# Reshaping a minibinder against a 4Fe-4S ferredoxin-type protein

Our target was a 4Fe-4S ferredoxin-type domain-containing protein from Bacillota: MNKQKGFLINLDKCIGCKGCEMACQNEHRLLEKRRRKITGFDDRQRDVSGFISMACNHCESPACIAVCPKHCFKKRRNGIVFHDALHCSGCKSCVGACPFGAPKYITITGKVDKCNMCAERLEHGLQPACTSSCITGALSLINLSANENMYCRLPANIKMAQFTKPSVRFILPNKPKQYWLKADKSGEEGLT

Our starting binder had 63 residues: GEKEDLEEIAELMLEIGYSPVMVKGMVKEVKKAVDELPSPEEKEQRLMKAKIVLQYIKKQLNQ

The predicted pose of the binder on its target:
């Protein structure tokens, strides 16, 4: 049975609160870089705006596996692209190769870090920290095999690389979230 | 009940620093998510999660 898991990102429900970022930071004791990051998007011509929460996409054809000279990345049976930091040389080949910027070089350790889909939490029957903290249900973890073609592979009007076959899926927004654009006259979001 | 919880959620969002316009939209999305849940127990759990997450965000902004 194919057990490829992937994040489902409902662009219609995300409120941009960054709870998912902070939950990930806390769970994995991350200090220097973030595995999961919320960014804003705005397409005024289509009257569509909102927030998107992204991390490693645990690709079916991962560029990080293809380029690592130490073979530190492995695709597990459940679809998690795992990084073995113990054998990592810190060469940064994966940082340059990933079209999503998911692997991060950590200067304190001299090694690369990347989202692991909270594999240890999953082993104990728990959700990833990011999905567990999501207060609107915008971010969830799904079985892609059971949900083939139900969801979009691309976020809204945002181009996203497909050659690695990313294991992320989207629900597109139904209508504009005008409240995000009216935070103040400067056009800045309330989060920054 | 639910009304008091949503008011508390809104207050937390204001204390975090979101503008009143933003808070109105954010609370609307939280209420929508709660309304989609089938049982009173699940609704209560989502409201509690929202408060806990927002309290954690507020704490992180202080340190």
């Amino acid at each position: 049975m194919n057990k490829q898991k992937g994040f489902l990102i409902n662009l219609d429900k995300c409120i941009g609160c960054k709870g998912c970022e902070m939950a990930c930071q806390n769970e994995h004791r991350l200090l220097e870089k973030r595995r999961r990051k919320i960014t804003g998007f705005d397409d005024r011509q289509r009257d569509v705006s909102g927030f998107i929460s992204m991390a490693c996409n645990h690709c079916e054809s991962p560029a990080c596996i293809a380029v690592c000279p130490k073979h530190c990345f492995k695709k597990r049976r459940n679809g998690i692209v795992f990084h073995d930091a113990l054998h990592c040389s810190g060469c940064k080949s994966c940082v340059g190769a990933c079209p999503f910027g998911a692997p991060k070089y950590i200067t304190i350790t001299g090694k690369v870090d990347k989202c692991n889909m909270c594999a240890e939490r999953l082993e104990h029957g728990l959700q990833p920290a990011c999905t567990s903290s999501c207060i609107t249900g915008a971010l969830s973890l799904i079985n892609l095999s059971a949900n083939e073609n139900m969801y979009c592979r691309l976020p809204a009007n945002i181009k996203m690389a497909q050659f690695t076959k990313p294991s992320v899926r989207f629900i597109l927004p139904n209508k504009p979230k005008q409240y995000w654009l009216k935070a103040d006259k400067s056009g800045e979001e309330g989060l920054t | 009940g639910e009304k008091e919880d949503l008011e508390e959620i809104a207050e937390l969002m204001l204390e975090i620093g979101y503008s009143p316009v933003m808070v109105k939209g954010m609370v609307k999305e939280v209420k929508k998510a709660v309304d989609e849940l089938p049982s009173p127990e699940e609704k209560e759990q989502r409201l509690m999660k929202a408060k806990i997450v927002l309290q954690y965000i507020k704490k992180q902004l202080n340190q």

The site combined the target's I15, C17, M22 and I135, all nonpolar, with charged loop residues such as D12, K13 and K177. The binder met it mainly through helices 2 and 3.

Keep in mind that every structure and binding effect here was computed, not measured. Each mutant was built on and compared with the best design so far, the reference.

## K32R + Q60M

Binder K32 sat near the like-charged target K177, and binder Q60 rested on target M22. Here was the takeaway: predicted binding improved, and this became the reference.

R32, though still near target K177, gained a salt bridge and a backbone hydrogen bond with target D12. Binder M60 gave target M22 a greasier partner. Either could have helped.

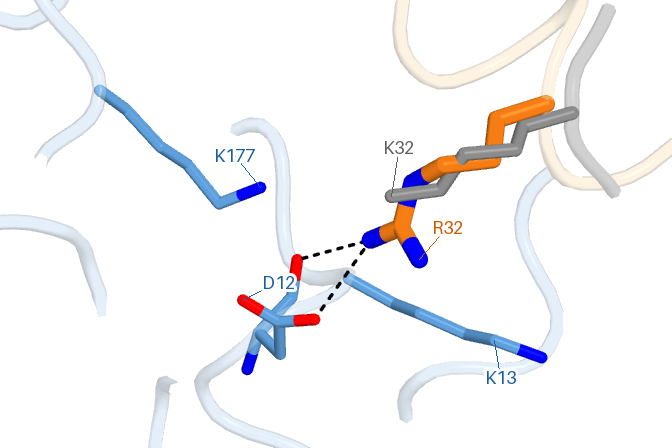
K32R with target D12, K13 and K177; close-ups show old side chains gray, new ones orange and target residues blue. The close-ups each come from a single predicted structure, whose polar contacts are dashed; only those that persist from model to model count as bonds in the text.

## I57M

On helix 3, binder I57 lay against target C17, G19 and M22. Under I57M, predicted binding was worse, so isoleucine stayed.

Methionine missed target C17, and binder M22 and M26 lost target W180. The cost may have been spread across the interface.

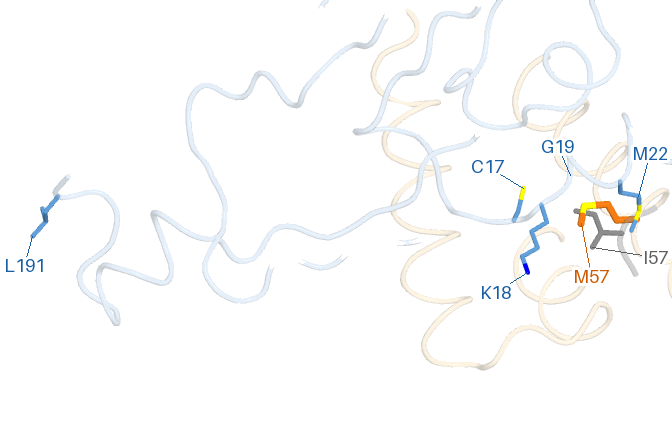
I57M with target C17, K18, G19 and M22.

## V30M + L54Y

Binder V30 grazed target I15, I135 and T136, while binder L54 leaned on target I135. This pair sent predicted binding far below the reference.

No reliable bound arrangement emerged. Larger side chains may have crowded target I135.

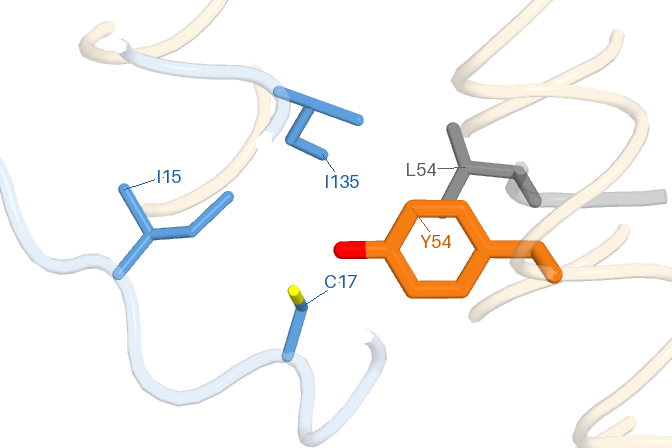
L54Y with target I15, C17 and I135.

## A50L + Y56F

Binder A50 touched target I135; binder Y56 contacted target M22 and hydrogen-bonded to target N26. With both mutations in place, the binder was predicted to bind far more loosely.

Again, its placement was uncertain. Leucine may not fit where alanine did, although phenylalanine also removed a hydrogen-bonding hydroxyl.

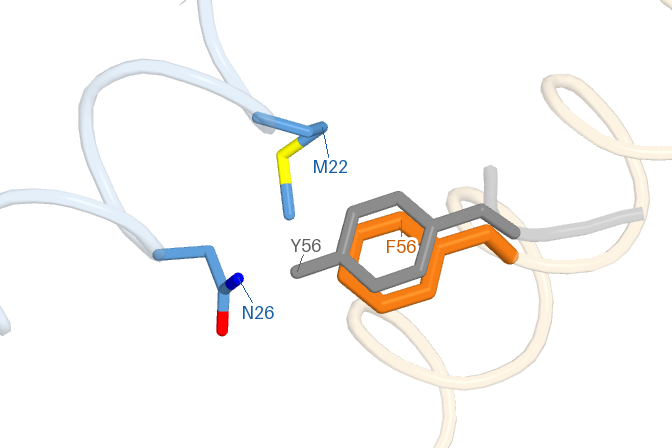
Y56F with target M22 and N26.

## R32H + R46Q

Binder R32 paired with target D12, and binder R46 lay along target I135. The expected effect was much weaker binding.

H32 found no lasting partner, Q46 traded side-chain packing for a hydrogen bond to the target I135 backbone, and binder Y56 lost target N26. Both replacements plausibly lacked arginine's reach.

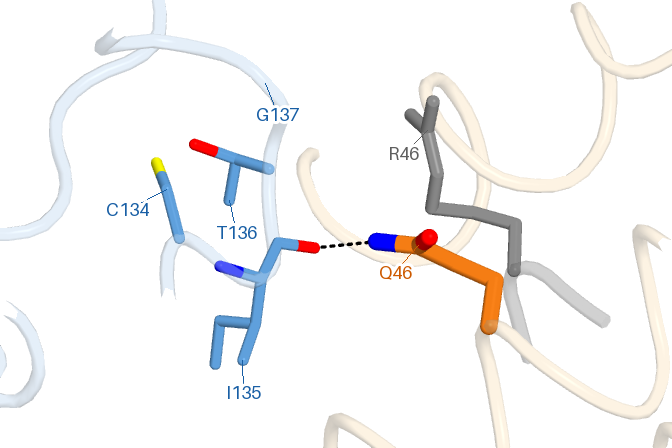
R46Q with target C134, I135, T136 and G137.

## I57W

Back at binder I57, the partners were target C17, G19 and M22. The takeaway for tryptophan was that predicted binding deteriorated sharply.

W57 kept all three and binder Y18 gained target C17, but binder Y56 lost target M22. Perhaps the rigid ring displaced its neighbor.

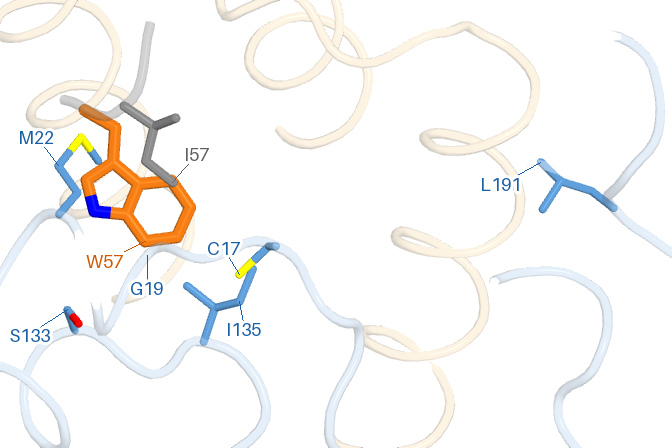
I57W with target C17, G19, M22 and I135.

## E36Q + L61T

Binder E36 formed a salt bridge with target K13, and binder L61 touched target M22. Under this pair, predicted binding was essentially unaffected, and the reference stood.

Q36 still hydrogen-bonded to target K13, while T61 only brushed target M22. Binder K49 gained packing on target S133, and binder Y56 lost its hydrogen bond. Small gains and losses may have balanced.

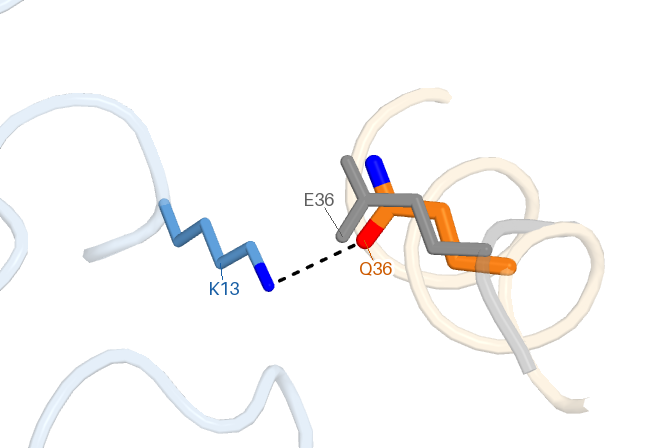
E36Q with target K13.

## M22Y + G25R

On helix 2, the binder's own M22 contacted target F51 and W180; binder G25 skimmed target Y179 and W180. These mutations brought predicted binding down.

Yet contacts multiplied: Y22 added target D184 and G190, R25 settled against target Y179 and W180, and they hydrogen-bonded to the target's I15 and Y179 backbones, respectively. The contacts did not explain the decline.

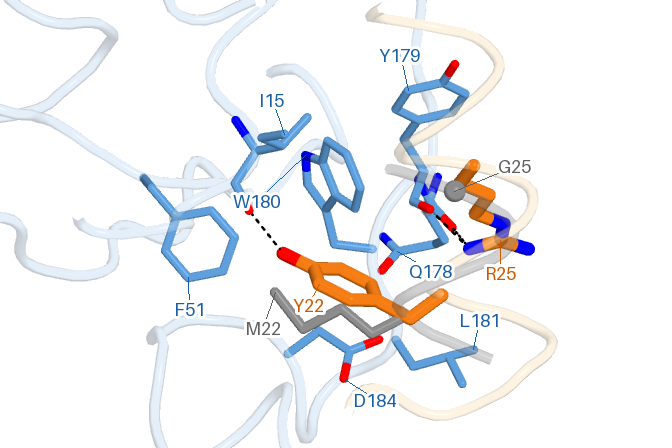
M22Y + G25R with target I15, F51, Y179, W180 and D184.

## M22I

This mutant changed binder M22 alone, again starting from its contacts with target F51 and W180. With isoleucine there, the binder was predicted to bind about as before, so methionine remained.

I22 kept target W180 and exchanged F51 for D184, suggesting that touching F51 was dispensable.

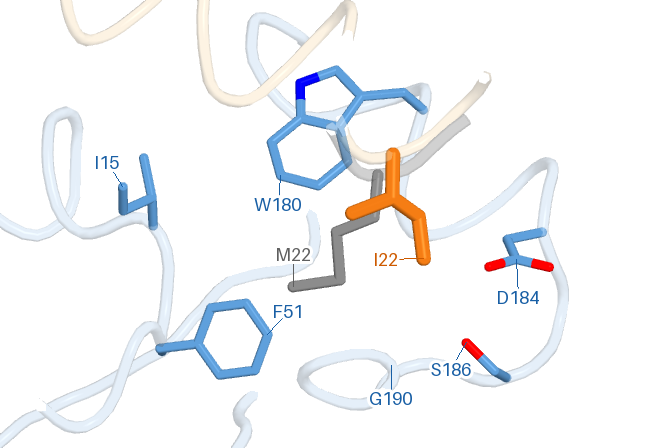
M22I with target F51, W180 and D184.

## S19E

Binder S19, in a loop, had no stable target partner. The computed effect of S19E was weaker binding.

Glutamate found none either, leaving no direct explanation. Repulsion from target E189 was one possibility.

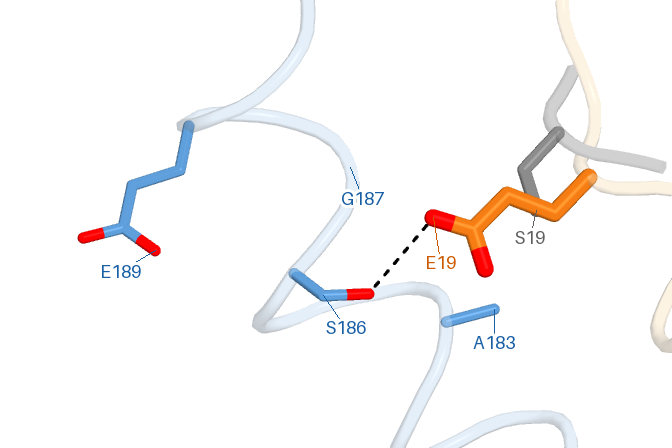
S19E with target A183, S186, G187 and E189.

## Y18T

Next door, binder Y18 hydrogen-bonded to the target G16 backbone. The takeaway here: predicted binding deteriorated.

Threonine made no persistent contact, probably being too short to reach this target loop.

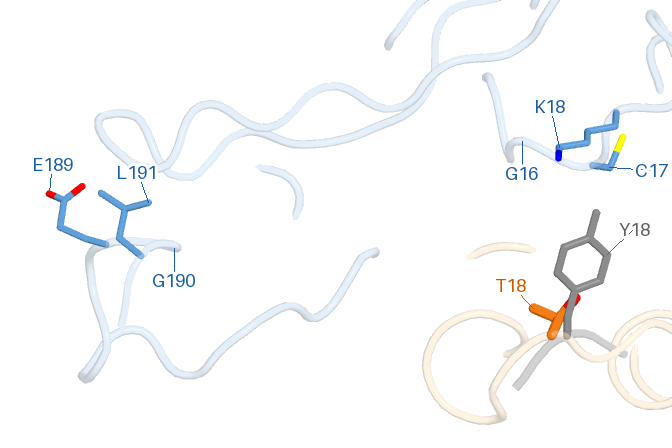
Y18T with target G16, C17, K18 and L191.

## M26W

Binder M26, on helix 2, nestled against target I15 and W180. Under M26W, predicted binding was far worse.

The binder had no dependable placement, suggesting that a rigid double ring could not occupy the space of a flexible chain.

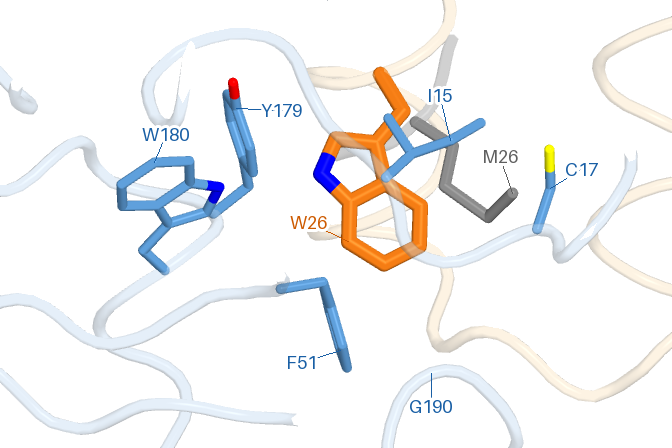
M26W with target I15, C17, F51 and W180.

## Y56M

Binder Y56 contacted target M22 and N26, hydrogen-bonding to the latter. Y56M moved predicted binding up, giving us a new reference.

Methionine lay across target G19, M22 and A23, while binder M60 picked up target N26. A snug nonpolar fit against this helix apparently outweighed the lost hydrogen bond.

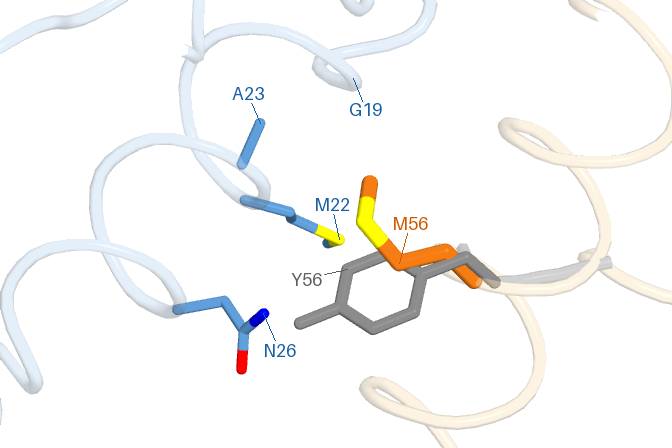
Y56M with target G19, M22, A23 and N26.

## R46P

Binder R46, on helix 3, rested on target I135. With proline substituted, the binder was predicted to hold on far more loosely.

P46 made no lasting contact, and binder I57 lost target C17, although binder K49 gained a hydrogen bond to the target C134 backbone. Proline probably lacked the reach and may have distorted the helix.

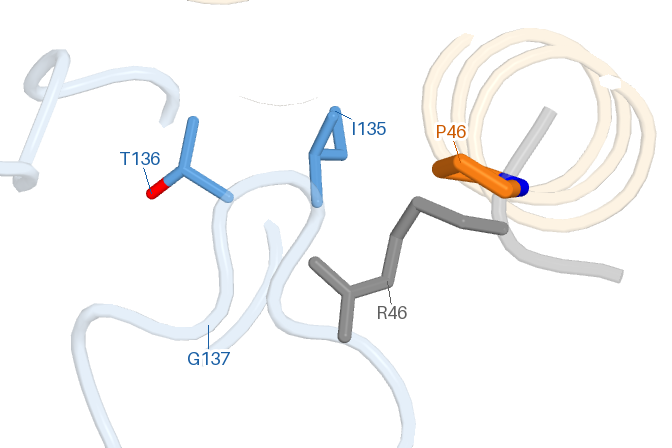
R46P with target I135, T136 and G137.

## I16V + M26F + K28A

Binder I16 grazed target L191, binder M26 now touched target I15 and C17, and binder K28 had no regular partner. The expected effect was much weaker binding.

The binder shifted, F26 added target I135, and V16 and A28 made no stable contacts. After M26W, I would suspect the ring, though it was not tested alone.

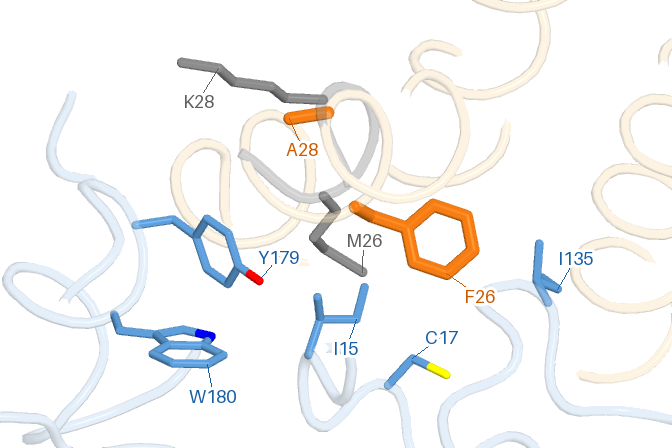
M26F + K28A with target I15, C17, I135 and W180.

## I57M

Now with M56 beside it, binder I57 still touched target C17, G19 and M22. The takeaway for I57M this time: predicted binding held roughly steady, and we kept isoleucine.

M57 exchanged target C17 for K18. Its changed neighbor may explain why the earlier penalty disappeared.

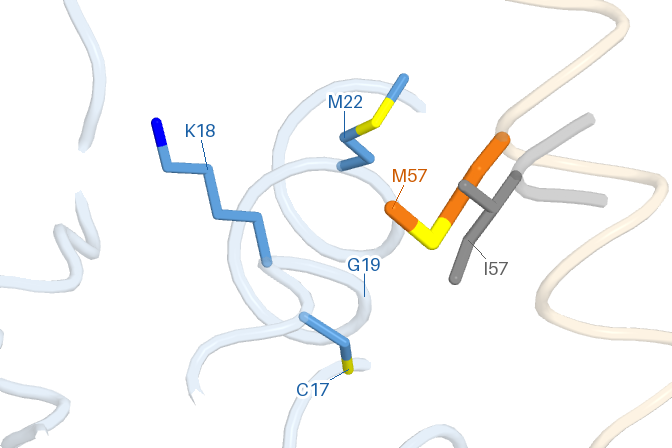
I57M with target C17, K18, G19 and M22.

## Y18F + K28R + I57M

Binder Y18 hydrogen-bonded to the target G16 backbone and touched target L191, binder K28 lacked a partner, and binder I57 contacted target C17, G19 and M22. Under this trio, predicted binding was better, and it became the reference.

F18 gave up the hydrogen bond and settled on target C17, R28 brushed target W180, and M57 again traded target C17 for K18. Phenylalanine may have covered what methionine vacated, but no mutant isolated that contribution.

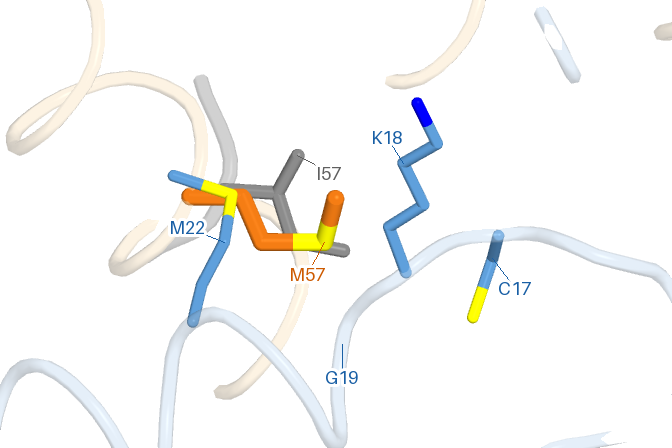
I57M with target C17, K18, G19 and M22.

## What this target wants from a binder

The best design carried Y18F + K28R + K32R + Y56M + I57M + Q60M: GEKEDLEEIAELMLEIGFSPVMVKGMVREVKRAVDELPSPEEKEQRLMKAKIVLQMMKKMLNQ

It was predicted to bind far better than the start, with a confidently modelled interface.

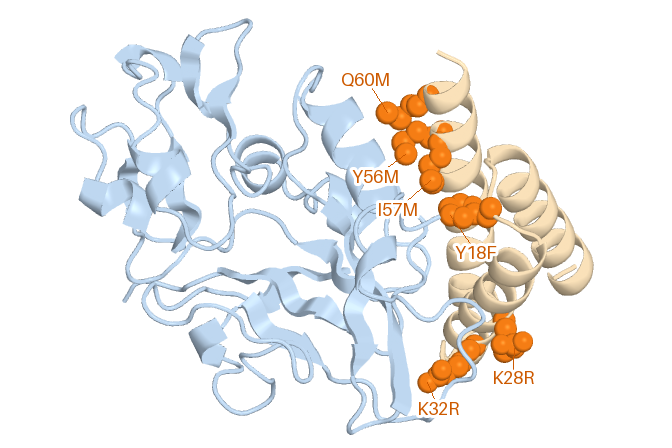
The final complex, target pale blue and binder pale orange, with side chains differing from the start as orange spheres.

The predictions favored flexible nonpolar side chains around the target helix bearing M22: methionine at binder 56, alongside those at 57 and 60, with isoleucine also suiting 57. Near target I15 and C17, they favored methionine at binder 26 and an aromatic ring at 18.

Around target I135, they favored keeping binder V30, A50 and V53 compact and R46 long, although the evidence for 30 and 50 came from paired mutations and 53 was never varied. On the polar side, they favored binder R32 reaching target D12, and glutamate or glutamine at 36 facing target K13.

They disfavored tryptophan at binder 26 or 57, proline at 46, threonine at 18 and glutamate at 19. Above all, they favored side chains that fitted with their neighbors, since extra contacts alone did not ensure stronger predicted binding.